# Shaping a nanobody against a Nostoc pentapeptide repeat protein

The starting design is a nanobody (VHH) modelled against one face of a pentapeptide repeat-containing protein from Nostoc sp., possibly a single domain of it.

Target: MKVKRQRITVEELLSRYAAGERDFTCIAIYESRKGLLRGVDLSGINLEDSSLSVDFSGAILREANFRYTVWGKCSWEKADFSSSDFTGINNGVECVFVRCNFSNTNWE

Starting nanobody: QVQLQESGGGLVQAGGSLRLSCAASEHNSSIKALGWFRQAPGKEREFVAAILTDYGITYYADSVKGRFTISRDNAKRTQYLQMSSLKPEDTAVYYCAAGLSIKHVRRLENYDYWGQGTQVTVSS

This is the structural model for those sequences.
């Protein structure tokens, strides 16, 4: 049985991250507006086991934990995911990446 | 580099209102958070309010929530602190701040640029 996820908006995520929170495990993130994360640094965020329906284009997500995340349809441009952990990601079938940085990432 | 200049401080009676302004000397698109802090005599500088420049998400200290409103006018490179229902305990030097990070907007360390402060005095 899959873990049940709490639904939050990108705005709620930003609010909590900016207040110092880093643990966003087992959540479902969805977006009401595109481009909300352009230029935003969310490095070190822990998204383990989360469901991601969000536009990370232009975001900085260095050293982030994406382990066992489930991805919805996405098209991400110029995001920096360097040194992030993508172990066990599921369902990237309709995701497109343009000029994203995946240096030193782990996928296995 | 970016210089911040506060204005609008002064003497006001309890229950009154005051609007502080903070003008930036130049546009800087790397600024991601704007904040207001205050320091009363004999106390440490404390958080008052913050706003995220790209989203308009706001934060307030519990002591000012519902009475103070932070806002900005990007075209004028100016942020504002509207203070209402002022109390004598709001008496302090108020500082505006700007930061390149959103990693912890309530903390002094988040902010890279600071104004020189403006005095707000609330009389009984």
């Amino acid at each position: 049985m899959k873990v049940k996820r709490q639904r939050i908006t990108v705005e709620e995520l930003l609010s909590r991250y900016a207040a110092g929170e880093r643990d966003f495990t087992c959540i479902a993130i969805y977006e009401s507006r595109k481009g909300l994360l352009r230029g935003v640094d969310l490095s070190g965020i822990n998204l383990e086991d989360s469901s991601l329906s969000v536009d990370f284009s232009g975001a900085i997500l260095r050293e982030a934990n994406f382990r066992y995340t489930v991805w919805g349809k996405c098209s991400w441009e110029k995001a920096d995911f360097s040194s992030s952990d993508f172990t066990g990601i599921n369902n990237g079938v309709e995701c497109v990446f343009v000029r994203c940085n995946f240096s030193n990432t782990n996928w296995e | 580099q970016v210089q911040l200049q506060e204005s609008g401080g002064g003497l006001v009676q309890a229950g009154g209102s005051l609007r502080l302004s903070c003008a930036a000397s130049e546009h800087n698109s790397s600024i991601k958070a704007l904040g207001w802090f205050r320091q009363a005599p004999g106390k440490e500088r404390e958080f008052v309010a913050a706003i995220l420049t790209d989203y308009g998400i706001t934060y307030y200290a519990d002591s000012v929530k519902g009475r103070f409103t932070i806002s900005r006018d990007n075209a004028k490179r100016t942020q504002y602190l509207q203070m209402s229902s002022l109390k004598p305990e709001d008496t302090a030097v108020y500082y505006c701040a700007a930061g390149l990070s959103i990693k912890h907007v309530r903390r002094l360390e988040n902010y890279d640029y600071w104004g020189q402060g403006t005095q707000v005095t609330v009389s009984s």

Numbering runs sequentially along each chain, without an antibody scheme. The nanobody sits mainly on a target helix. From CDR2, L52, Y55, I57 and Y59 cover target E11, L14, S15 and A18. From CDR3, I102 and V105 also meet target A18, while K103 forms a salt bridge with target D41.

All structures and binding outcomes here are computed estimates, and none has been measured. Each mutant is made from the running best, initially the starting design, and compared with it. Replacements are always in the nanobody.

## 1. K32S/Y59N

K32 in CDR1 grazes target R38 and G39, while Y59 lies against target S15 and A18 and hydrogen bonds to the S15 backbone. What happens when both become small polar residues?

The predicted effect is strongly negative, and no reliable pose emerges. Asparagine probably lacks tyrosine's reach, though either replacement could be responsible.

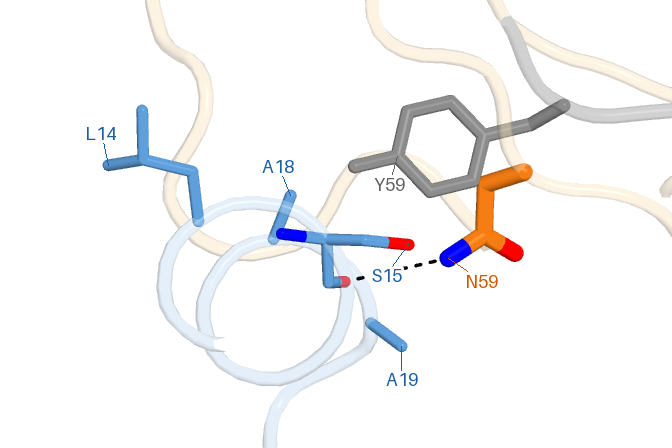
Y59N beside target L14, S15, A18 and A19, with the old side chain gray, the new one orange and target residues blue. Only one of the repeated predictions is pictured each time, with dashes for its possible hydrogen bonds; a bond that most other predictions lack is treated as absent in the text.

## 2. D54L/H104N

D54 in CDR2 makes no consistent target contact, and H104 in CDR3 only brushes target A18 and G20. How do leucine and asparagine fare here?

Predicted affinity is much higher, and this mutant becomes the running best. L54 meets target L14 and N104 settles against target G20, although K103 loses its salt bridge. Trading a charge for a hydrophobic contact plausibly helps, but the credit belongs to the pair.

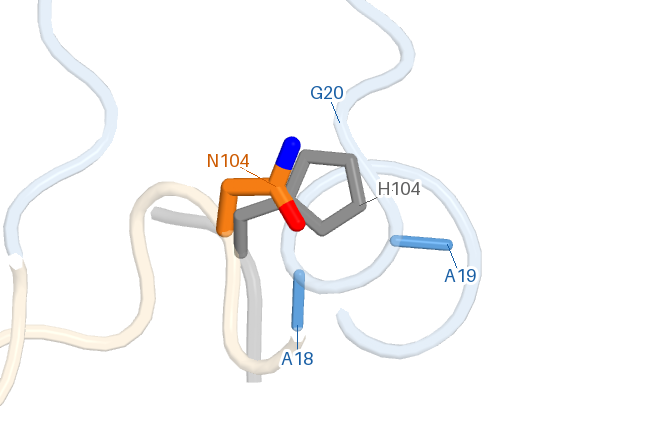
H104N with target A18, A19 and G20.

## 3. Y55W/I57P

In the running best, Y55 covers target V10, E11 and L14, and I57 rests on target E11 and S15. What do tryptophan and proline do here?

The pair is computed to be highly unfavorable. W55 keeps target E11 and L14 and trades V10 for L36, while P57 only skims target S15. Nanobody L54 also loses target L14, and Y59 loses target A18, suggesting that CDR2 shifts more widely.

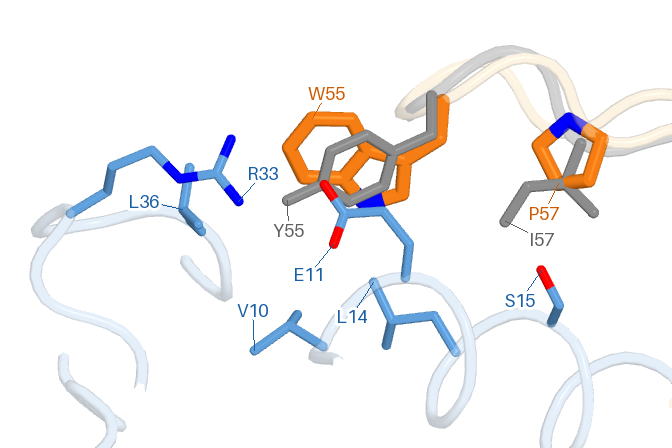
Y55W/I57P with target V10, E11, L14, S15, R33 and L36.

## 4. L52W

L52 in CDR2 sits against target A18. How does a large aromatic side chain compare?

Predicted affinity is far lower, and the complex cannot be modelled with confidence. Alanine's small methyl group lets the nanobody approach the helix closely, probably leaving too little room for tryptophan.

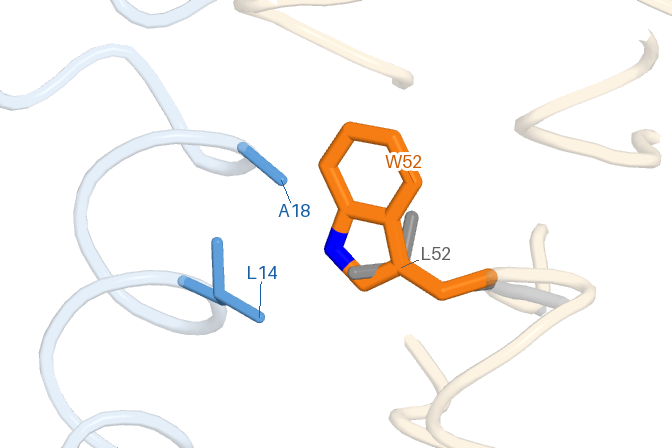
L52W overlaid on the earlier pose, with target L14 and A18.

## 5. Y55Q/K103V

Y55 spans target V10, E11 and L14, while K103 now only grazes target Y17, A18, R22 and D41. What follows from glutamine and valine at these positions?

The predicted effect is large and negative, with no dependable placement on the target. Glutamine gives up the ring's broad surface, a plausible cost, but valine's share cannot be separated.

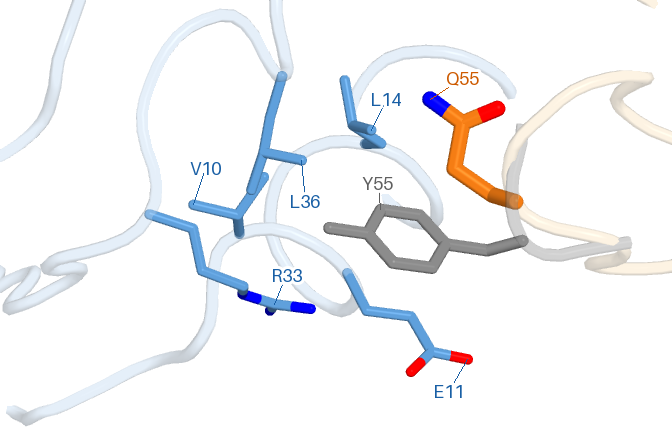
Y55Q overlaid on the earlier pose, with target V10, E11, L14, R33 and L36.

## 6. L52Q/Y55M

L52 touches target A18, and Y55 lies across target V10, E11 and L14. How do flexible glutamine and methionine compare?

This mutant is computed to be very unfavorable, and its pose is uncertain. Glutamine would bring a polar amide to a nonpolar contact, while methionine lacks tyrosine's flat, rigid shape. Either could matter.

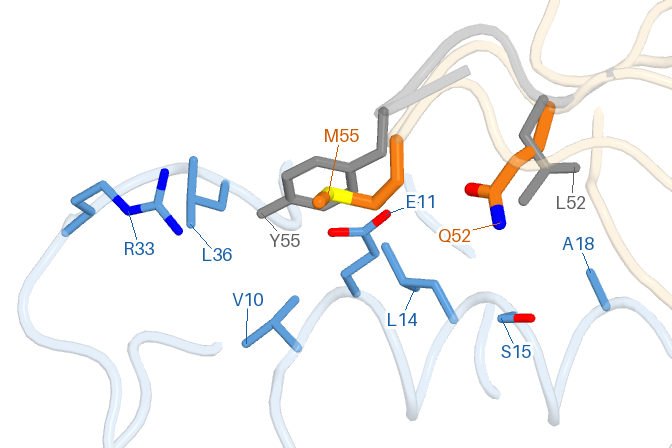
L52Q/Y55M overlaid on the earlier pose, with target V10, E11, L14, S15, A18, R33 and L36.

## 7. I57Y

I57 leans on target E11 and S15. What changes with tyrosine in its place?

Predicted affinity is much lower. Y57 reaches the same target residues, but nanobody Y59 loses contact with target A18. The larger ring may displace its neighbor, so a replacement can keep its own contacts and still disturb the interface.

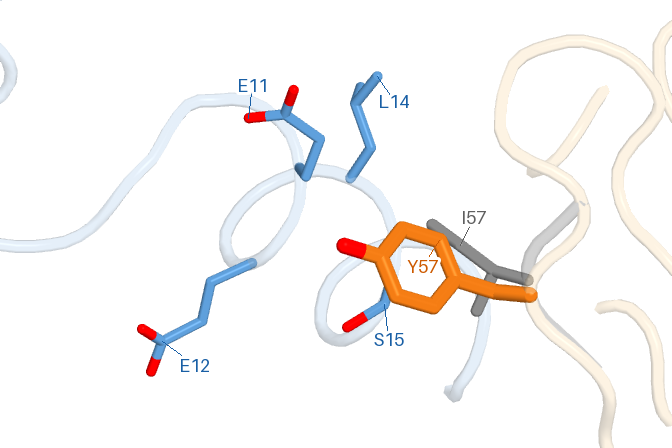
I57Y with target E11, E12, L14 and S15.

## 8. Y55K/I57L

Y55 contacts target V10, E11 and L14, and I57 contacts target E11 and S15. What is the effect of lysine and leucine together?

The predicted effect is sharply negative, and no convincing pose is found. Lysine might in principle pair with target E11, but it would cover V10 and L14 poorly. Leucine's different branching could also contribute.

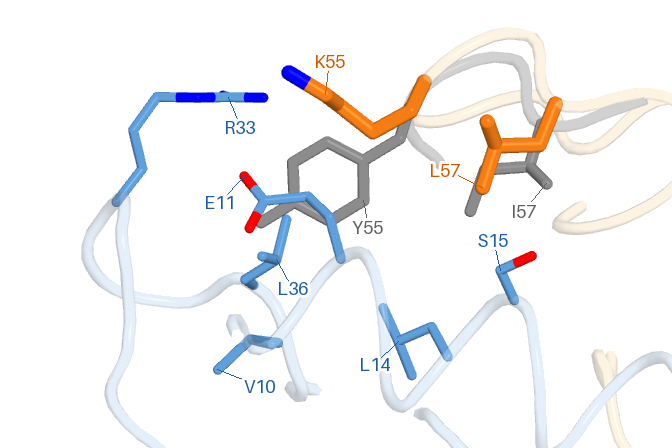
Y55K/I57L with target V10, E11, L14, S15, R33 and L36.

## 9. L52M/N104R

L52 meets target A18, and N104 lies against target G20. How does the site respond to longer side chains at both?

The combination is computed to be strongly unfavorable, leaving the pose unresolved. Arginine would put bulk and positive charge near target R22, and methionine may fit A18 less snugly than leucine. Neither explanation is tested alone.

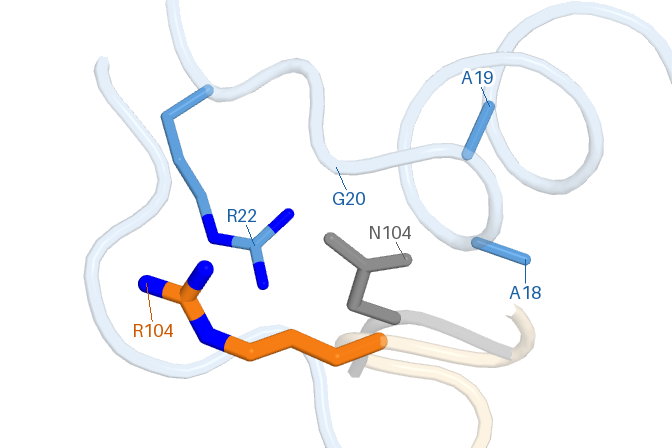
N104R overlaid on the earlier pose, with target A18, A19, G20 and R22.

## 10. L54I/N104S

L54 touches target L14, and N104 touches target G20. What comes of switching to the chemically similar isoleucine and serine?

Predicted affinity is lower. Yet I54 still meets target L14, and S104 hydrogen bonds to target R22 and, backbone to backbone, to target A18. Nanobody K103 even regains its salt bridge with target D41. These contacts do not explain the decline, a reminder that extra polar bonds need not improve a design.

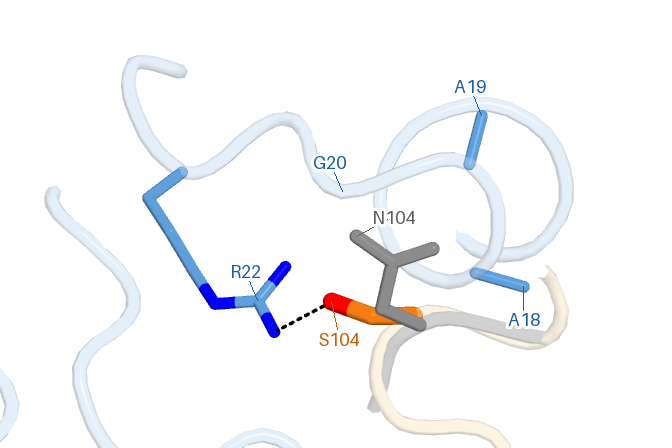
N104S with target A18, A19, G20 and R22.

## 11. L54V/Y55W

L54 rests on target L14, which Y55 also covers along with target V10 and E11. What if the first shrinks and the second grows?

The predicted effect is heavily negative. W55 keeps those contacts and adds target L36, but V54 no longer touches the target consistently. Valine is probably too short, although tryptophan may carry its own cost.

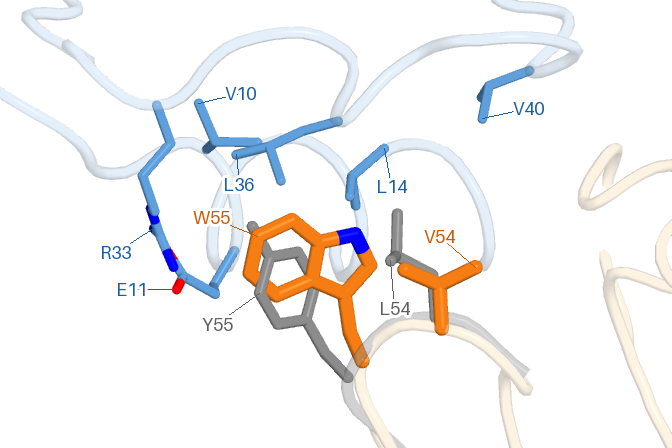
L54V/Y55W with target V10, E11, L14, R33, L36 and V40.

## 12. S29D/L54G

S29 in CDR1 has no regular target contact, while L54 lies against target L14. How do aspartate and glycine perform?

Predicted affinity is far lower. Neither new residue engages the target steadily. Losing leucine's hydrophobic contact is the simplest explanation, though a looser loop or the added charge could contribute.

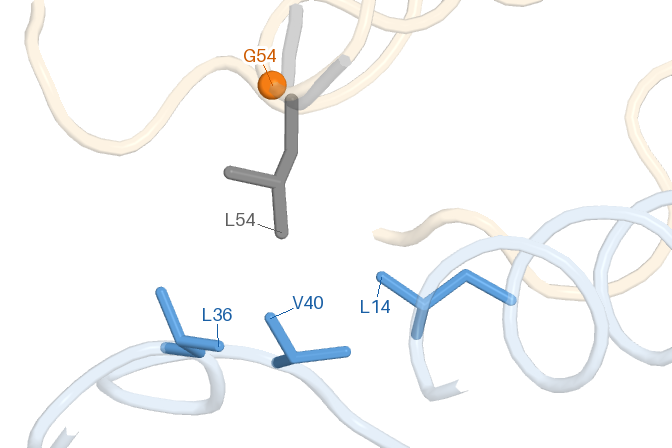
L54G with target L14, L36 and V40.

## 13. K32S/L54P

In the running best, K32 rests against target G39 and L54 against target L14. What do serine and proline make of these contacts?

This pair is computed to be highly unfavorable, with no trustworthy pose. Both side chains are shorter and may fail to reach the target, and proline could also distort the CDR2 backbone.

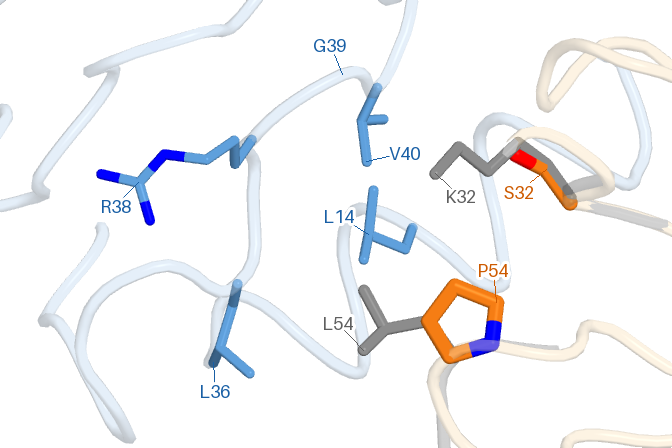
K32S/L54P with target L14, L36, R38, G39 and V40.

## 14. Y59T

Y59 extends over target S15, A18 and A19 and hydrogen bonds to the S15 backbone. How does threonine, which also carries a hydroxyl, compare?

Predicted affinity is much lower, and the nanobody cannot be placed reliably. Threonine, like asparagine in mutant 1, is probably too short to supply both the hydrogen bond and the ring's coverage of the helix.

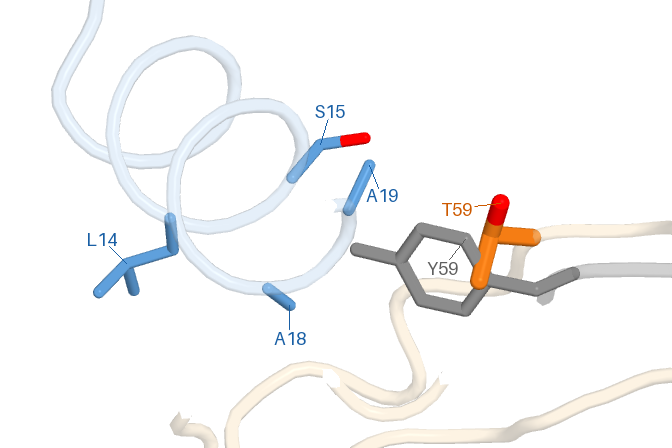
Y59T with target L14, S15, A18 and A19.

## 15. K32S/I102W

K32 contacts target G39, while I102 in CDR3 nestles against target Y17, A18 and V40. What results from shortening one and enlarging the other?

The predicted effect is strongly negative, and the pose is in doubt. Tryptophan may overfill isoleucine's niche. However, all the mutants carrying K32S fare badly, so the blame remains unassigned.

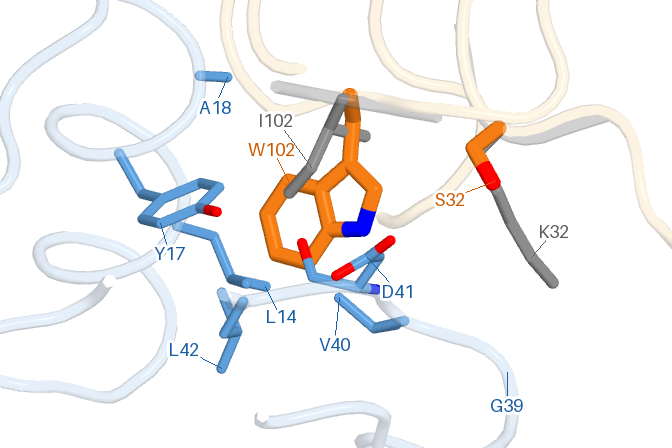
K32S/I102W overlaid on the earlier pose, with target L14, Y17, A18, G39, V40, D41 and L42.

## 16. V105P

V105 in CDR3 presses against target A18, and their backbones share a hydrogen bond. What does proline do here?

The replacement is computed to be very unfavorable, and no credible pose remains. Proline has no backbone NH to donate, so it probably breaks that bond, and its ring may also bend the loop.

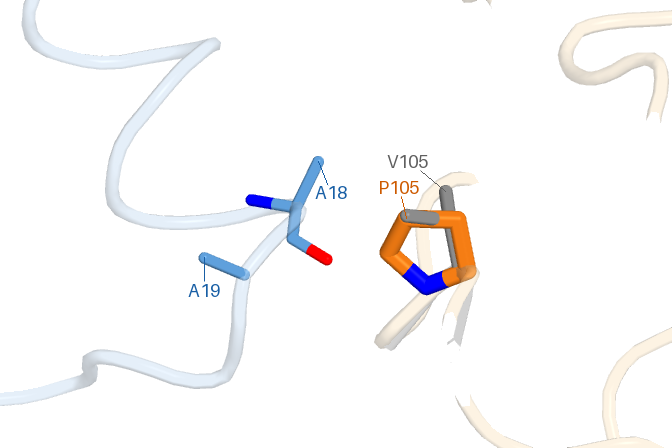
V105P overlaid on the earlier pose, with target A18 and A19.

## 17. K103L

K103 makes only glancing contact with target Y17, A18, R22 and D41. How does leucine fare in its place?

Predicted affinity is higher, and this mutant becomes the running best. L103 lies against target Y17, its backbone hydrogen bonds to target R22, and nanobody L54 now also reaches target L36. Leucine likely suits the aromatic surface better than a lysine without a salt bridge. Valine in mutant 5 is shorter and came with Y55Q, so it does not test the same thing.

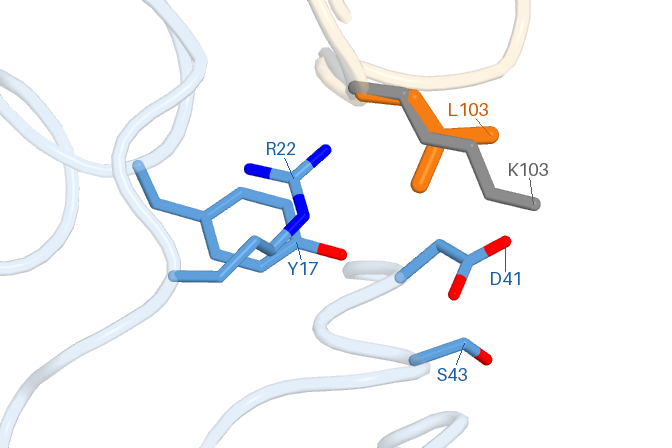
K103L with target Y17, R22, D41 and S43.

## The resulting design

The best design overall carries D54L/K103L/H104N. Its predicted affinity is much higher than that of the starting design, and its interface is modelled with confidence.

Final nanobody: QVQLQESGGGLVQAGGSLRLSCAASEHNSSIKALGWFRQAPGKEREFVAAILTLYGITYYADSVKGRFTISRDNAKRTQYLQMSSLKPEDTAVYYCAAGLSILNVRRLENYDYWGQGTQVTVSS

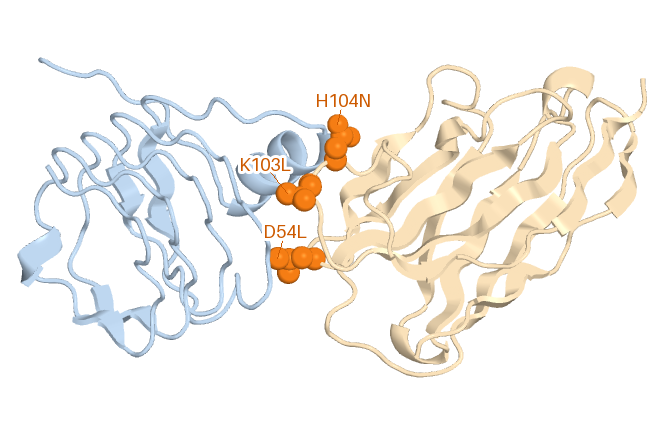
The whole final complex, with the target pale blue, the nanobody pale orange and side chains that differ from the start as orange spheres.

## What this target wants

The predictions favor close, largely hydrophobic coverage of the target helix. In CDR2, that means L52 on target A18, L54 on target L14 and L36, and I57 on target E11 and S15. They also favor tyrosines on either side of I57: Y55 covers target V10, E11 and L14 and hydrogen bonds to target R33, while Y59 covers target S15, A18 and A19 and bonds to the S15 backbone.

In CDR3, they favor aliphatic I102 and L103 against target Y17, a compact N104, and V105 with its backbone free to bond to target A18. K32 in CDR1 reaches target G39 and the R38 backbone and seems worth keeping. The evidence for nanobody positions 32, 54, 55, 102 and 104 comes only from paired replacements and is less certain.

The predictions disfavor large aromatics at nanobody positions 52 and 57, short side chains at 59 and probably 54, and proline at 105. They give little reason to preserve the salt bridge to target D41, since the best design does without it.